The target is a ubiquitin-like protein from Pseudomonas, or possibly one domain of it. The binding site spans several strands, the adjoining loops and some helical residues, mixing an acidic patch with arginines and nonpolar side chains.

Target sequence: MTNINSDSGKINIRVMDQLRSTMQFEIKKTTILKKLMSAYCERSGAAIESLEFRLDGQPINKMDTPELLDMEDGDVIEVYQKNTLYS

The binder is an antibody Fv with a heavy chain (HC) and a light chain (LC), each numbered sequentially. Residues without a chain label belong to the target.

Starting sequences: VH: EVQLVESGGGLVQPGGSLRLSCAASGFTFSSYDIHWVRQAPGKGLEWVASILILYNLKSYADSVKGRFTISADTSKNTAYLQMNSLRAEDTAVYYCARDLFPFSPEFFAYWGQGTLVTVSS VL: DIQMTQSPSSLSASVGDRVTITCRASQSIGSYLAWYQQKPGKAPKLLIYSRGYLASGVPSRFSGSRSGTDFTLTISSLQPEDFATYYCQQSEVGKDFPATFGQGTKVEIK

All structures and binding effects here are computed, not measured. Each design is built on the best so far, called the baseline, and compared with it.

The first design combines HC Phe101Arg and HC Phe103Ser in CDR-H3, where the former phenylalanine rests on Asp56 and Gly57 and the latter on Gln18 and Tyr80. The pair is predicted to be harmless but no improvement, and is not kept. The arginine retains its predecessor's contacts and adds a salt bridge to Glu78, while the serine retains only Tyr80. LC Tyr32 loses its hydrogen bond to Glu78, so gains and losses may cancel.

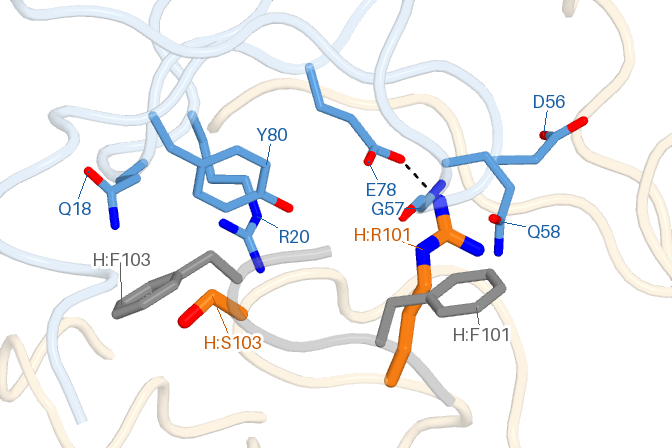
HC Phe101Arg and Phe103Ser with Gln18, Asp56, Gly57, Glu78 and Tyr80; old side chains are gray, new ones orange and target residues blue. The close-ups each come from a single predicted structure, whose polar contacts are dashed; a bond that most other predictions lack is treated as absent in the text.

LC Gly94Val adds a branched side chain to a CDR-L3 position that grazes Met16, Arg20 and Thr22. Computed binding goes down, and the baseline stands. No reliable pose emerges; the loop may need glycine's small size or backbone freedom.

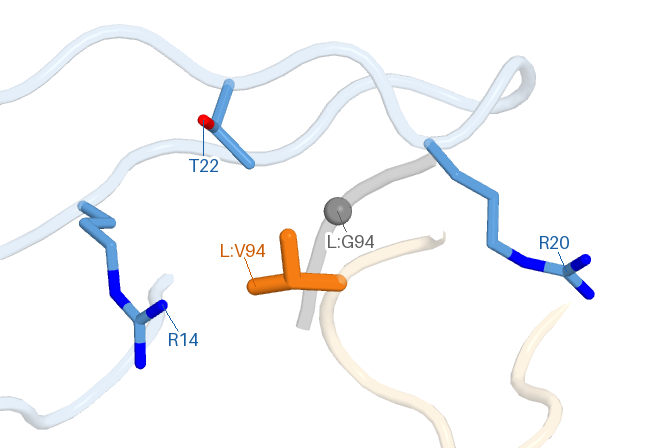
LC Gly94Val with Arg14, Arg20 and Thr22.

HC Leu54Tyr changes a CDR-H2 residue with no stable target contact, and HC Pro102Ser one whose backbone hydrogen-bonds to Tyr80. The design is about level by the score and is set aside. The tyrosine reaches Thr84, but the serine only brushes the target and LC Tyr32 loses its bond to the Val76 backbone, plausibly an even trade.

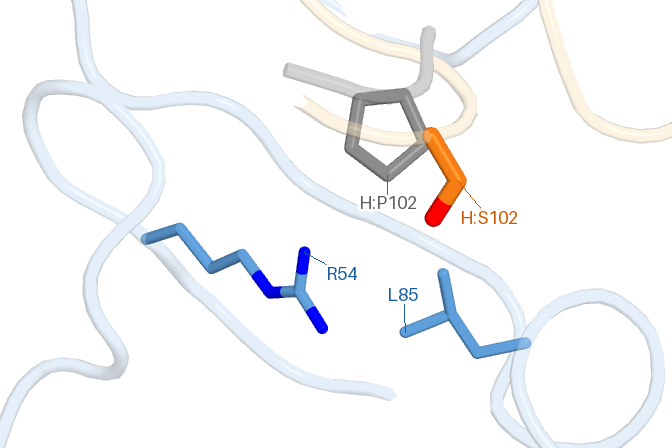
HC Pro102Ser with Arg54 and Leu85.

HC Asp33Tyr replaces a CDR-H1 aspartate that forms a salt bridge with Arg20. The mutation is expected to help and enters the baseline. The tyrosine hardly contacts Arg20, but the backbones of LC Glu92 and LC Gly94 now hydrogen-bond to that residue, and HC Ser104 bonds to Tyr80. Releasing the salt bridge may let Arg20 settle against CDR-L3.

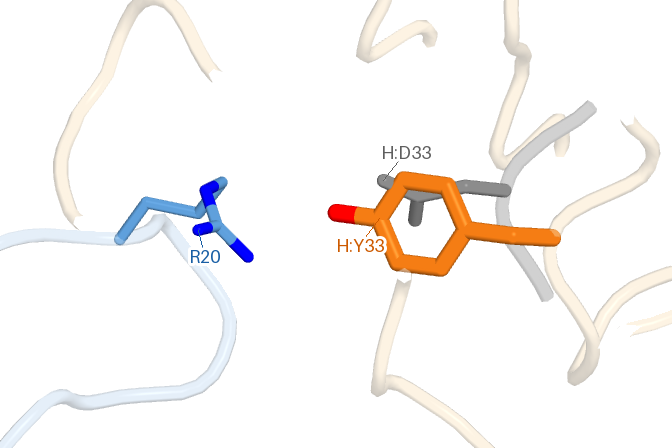
HC Asp33Tyr with Arg20.

HC Phe101His, HC Ser104Arg and HC Phe107Ala come together. The original residues respectively lie against Asp56 and Gly57, hydrogen-bond to Glu78 and Tyr80, and skim Asp56. This design is inferior by the score and is dropped. The arginine forms salt bridges with Asp56 and Glu78, but the histidine keeps only Gly57 and the alanine has no steady contact. LC Ser31 loses its backbone bond to Asp75 and LC Arg51 leaves Leu55, suggesting that the new charge pairs do not repay the disruption.

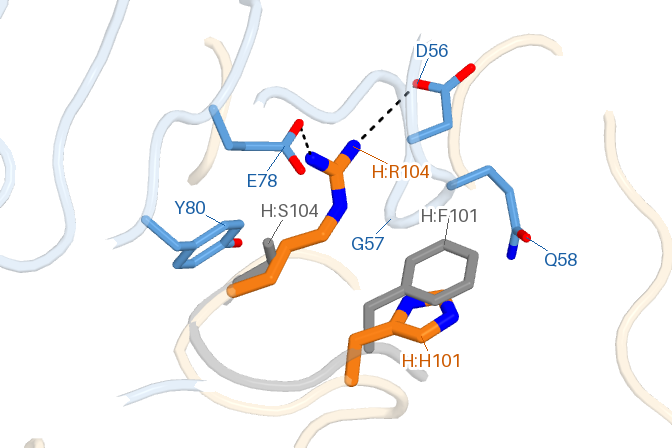
HC Ser104Arg and Phe101His with Asp56, Gly57, Glu78 and Tyr80.

LC Tyr53Glu replaces a CDR-L2 ring lying on Asp56, and LC Gly94Lys alters the glycine now bonded to Arg20. Computed binding falls sharply, so neither is kept. The complex cannot be placed with confidence. Each mutation puts a charge near a like charge on the target, and either could be responsible.

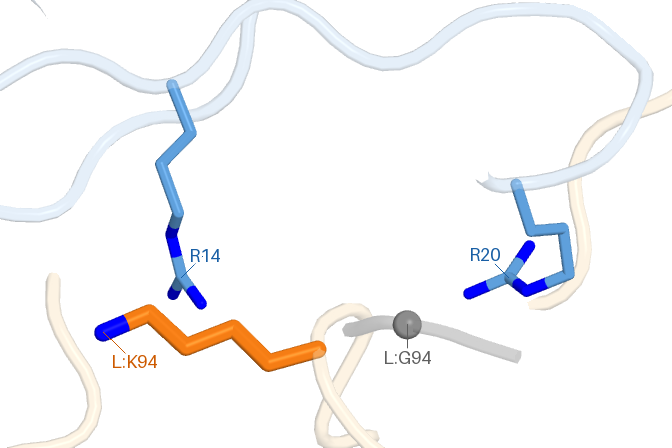
LC Gly94Lys, overlaid on the earlier design's pose, with Arg14 and Arg20.

HC Leu52Ser and LC Pro98Lys change residues that make no lasting contact with the target. The design is superior by the score and becomes the baseline. Neither new residue engages the target, and HC Ser104 loses its bond to Tyr80, so the contacts do not explain the gain.

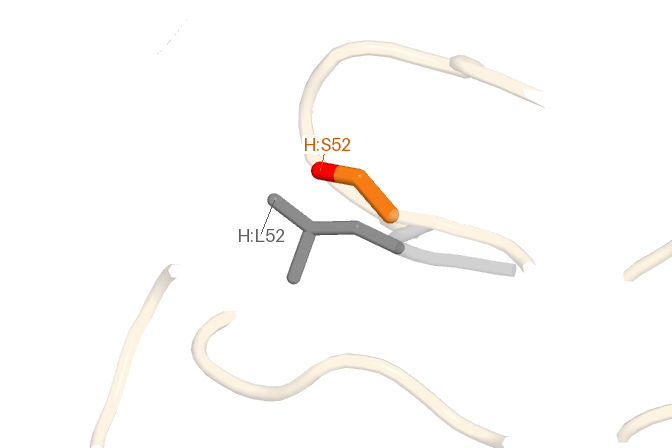
HC Leu52Ser, with no target residue close enough to draw.

The next design carries HC Phe101Gly, LC Gly94Pro and LC Lys95Thr, at positions touching Asp56 and Gly57, Arg20, and Ser21, respectively. The set is predicted to be very harmful and is discarded. No dependable pose results. Removing the ring sacrifices packing surface, while proline restricts the backbone and lacks an amide hydrogen, but these possible causes cannot be separated.

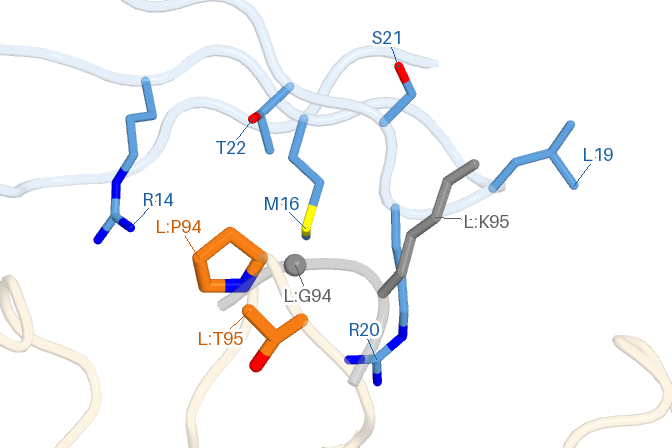
LC Gly94Pro and Lys95Thr with Arg14, Arg20, Ser21 and Thr22.

HC Phe101Asp and HC Phe103Lys put charges in place of the ring on Asp56 and Gly57 and the ring now on Tyr80, Thr84 and Leu85. They are expected to hurt considerably, and the baseline holds. The aspartate disengages, perhaps repelled by the acidic patch. The lysine contacts Tyr80 and Tyr86 but lies beside the positive Arg54. Hydrogen bonds from HC Ser104 to Glu78 and LC Ser31 to Asp75 also disappear.

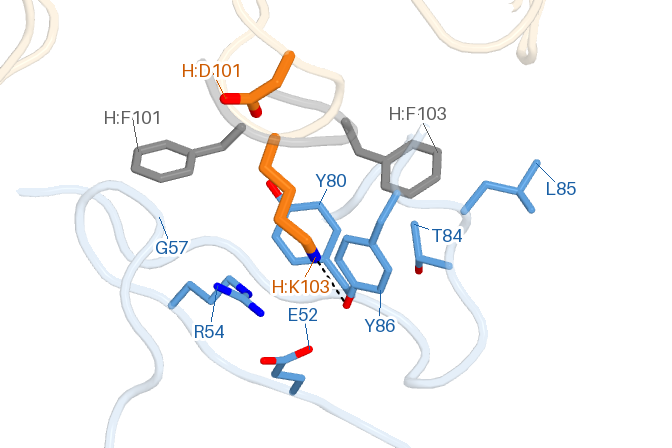
HC Phe103Lys and Phe101Asp with Arg54, Gly57, Tyr80 and Tyr86.

HC Ser104Lys and LC Gly94Trp enlarge small residues that hydrogen-bond to Glu78 and Arg20, respectively. By the score the result is far inferior, and it is rejected. The lysine forms a salt bridge with Glu78 and the tryptophan meets Val76. However, CDR-L3 loses its backbone bonds to Arg20, and LC Val93 leaves Arg14 and Val76, consistent with the large ring crowding the loop.

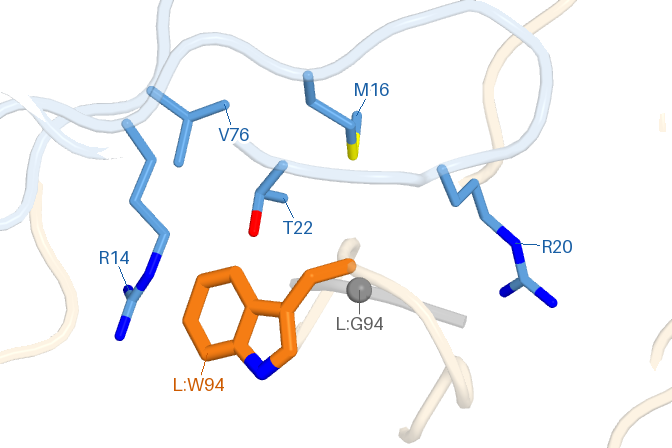
LC Gly94Trp with Arg14, Met16, Arg20 and Val76.

LC Val93Leu lengthens a side chain nestled against Arg14, Met16 and Val76. It is predicted to be harmful, and valine stays. Leucine keeps Met16 and Val76 but not Arg14. LC Glu92 loses its bond to Arg20, and LC Tyr32 trades Glu78 for Asp75 and the Val76 backbone. Even a little extra length appears to unsettle the neighbors.

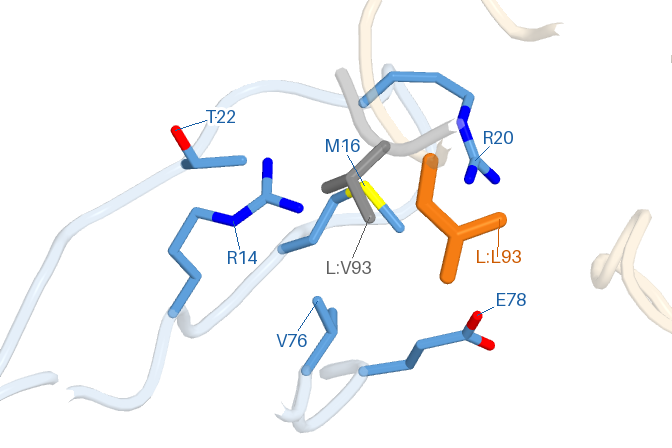
LC Val93Leu with Arg14, Met16, Arg20 and Val76.

HC Phe103Tyr, HC Phe107Ile and LC Gly30Phe follow. The first position covers Tyr80, Thr84 and Leu85, the second has no steady contact, and the third, in CDR-L1, grazes Gly74 and Asp75. Computed binding drops steeply, and none is retained. The new LC ring sits on Gly74, the tyrosine misses Leu85, and the isoleucine remains unengaged. HC Tyr55 and LC Ser31 lose hydrogen bonds to Gln18 and Asp75, and HC Phe101 leaves Asp56, so the added bulk may disturb the fit.

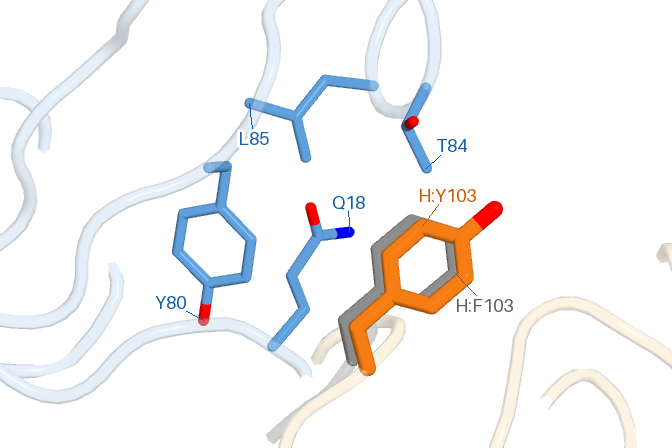
HC Phe103Tyr with Gln18, Tyr80, Thr84 and Leu85.

LC Asp96Glu extends an acidic CDR-L3 residue that has no persistent contact. Computed binding is essentially unchanged, as is the baseline. The glutamate only just reaches Arg20. LC Lys95 swaps Ser21 for a bond to the Leu19 backbone and LC Val93 leaves Met16, changes that may balance.

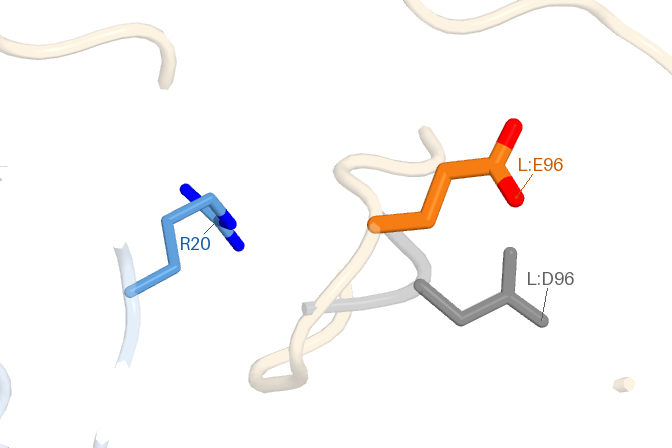
LC Asp96Glu with Arg20.

HC Asp99Asn and LC Leu33Phe are then combined with LC Asp96Glu; none of the original residues contacts the target steadily. The combination is predicted to be helpful, and all three are carried forward. Only the glutamate brushes the target, at Arg20, and HC Glu106 no longer sits close to the like-charged Glu78. Since LC Asp96Glu alone is neutral, the gain probably requires at least one of the others, perhaps through loop shape or reduced negative charge near an acidic surface.

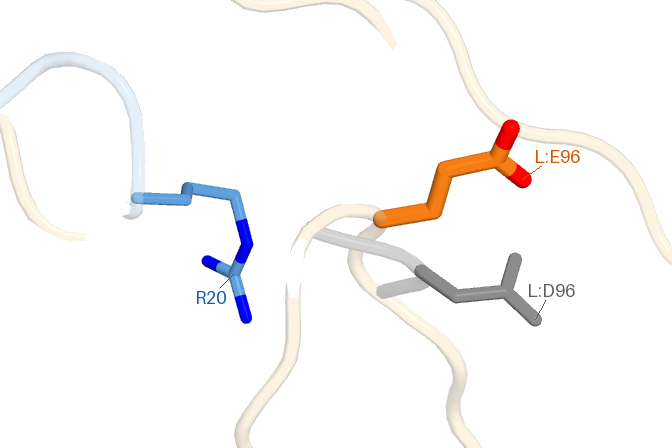
LC Asp96Glu in the combined design, with Arg20.

HC Glu106His, LC Tyr53Arg and LC Phe97Ala replace residues that respectively skim Glu78, rest on Asp56 and skim Arg20. They are expected to hurt badly and are left out. The histidine and alanine keep those faint contacts, but the arginine forms no salt bridge with Asp56 and merely grazes Gln58. HC Tyr55 also loses its bond to Gln18. Lost aromatic packing is a plausible contributor.

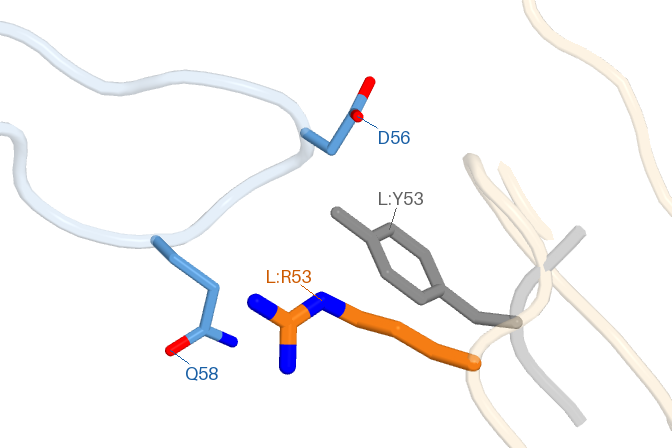
LC Tyr53Arg with Asp56 and Gln58.

HC Tyr55Ile, HC Phe107Leu and LC Val93Phe alter, in order, a tyrosine bonded to Gln18 and lying on Leu19, a ring skimming Asp56, and the valine on Arg14 and Val76. The design is markedly inferior by the score and is not adopted. The pose shifts: the isoleucine keeps only Leu19, the leucine is unengaged, and the new phenylalanine moves to Arg20. LC Ser31 loses its bonds to Asp75, and HC Glu106 again approaches Glu78. The ring may be too large for the valine's place, though no mutation is isolated here.

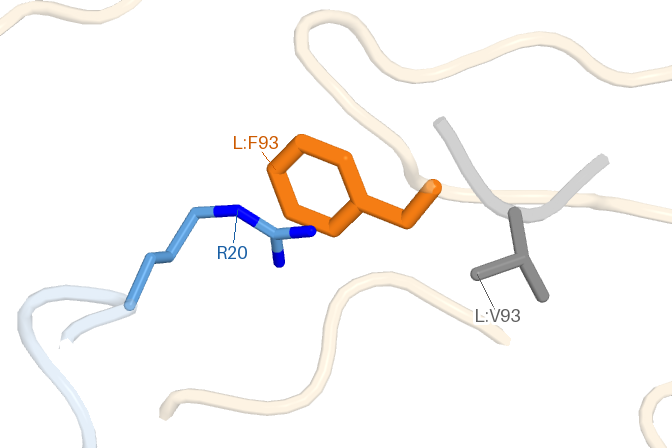
LC Val93Phe with Arg20, the old binder overlaid on the new pose.

The best design carries HC Asp33Tyr, Leu52Ser and Asp99Asn with LC Leu33Phe, Asp96Glu and Pro98Lys. Its predicted binding is far better than at the start, and its interface is modelled with confidence.

Final sequences: VH: EVQLVESGGGLVQPGGSLRLSCAASGFTFSSYYIHWVRQAPGKGLEWVASISILYNLKSYADSVKGRFTISADTSKNTAYLQMNSLRAEDTAVYYCARNLFPFSPEFFAYWGQGTLVTVSS VL: DIQMTQSPSSLSASVGDRVTITCRASQSIGSYFAWYQQKPGKAPKLLIYSRGYLASGVPSRFSGSRSGTDFTLTISSLQPEDFATYYCQQSEVGKEFKATFGQGTKVEIK

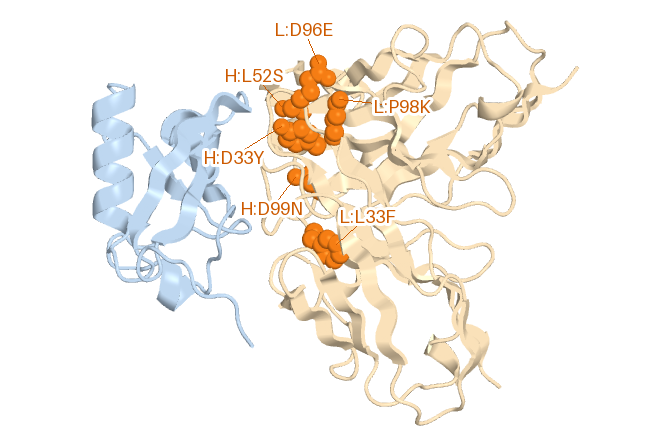
The final complex, with the target pale blue, the binder pale orange and side chains that differ from the start as orange spheres.

The predictions favor a binder that meets the acidic patch with arginines and hydroxyl groups: LC Arg51 for Asp56 and Asp75, LC Arg66 for Glu72, LC Ser31 for Asp75, LC Ser50 for Asp56, and LC Tyr32 and HC Ser104 for Glu78. Most of these positions are supported by modelled contacts alone, as only HC Ser104 is varied. Aromatic and nonpolar packing comes from HC Tyr55 and Leu57 around Gln18 and Leu19, HC Phe101 and LC Tyr53 on Asp56, and HC Phe103 on Tyr80, Thr84 and Leu85, although arginine and serine together are tolerated at HC 101 and 103.

Single mutations give the clearest guidance, favoring tyrosine over aspartate at HC 33, compact valine at LC 93 and glycine at LC 94, where the backbone meets Arg20. The predictions argue against bulk at those CDR-L3 positions and, less directly, against acids facing Asp56 or long basic residues at HC 104. An added salt bridge does not guarantee better computed binding, and the favored mutations lie at the edge of the interface or outside it.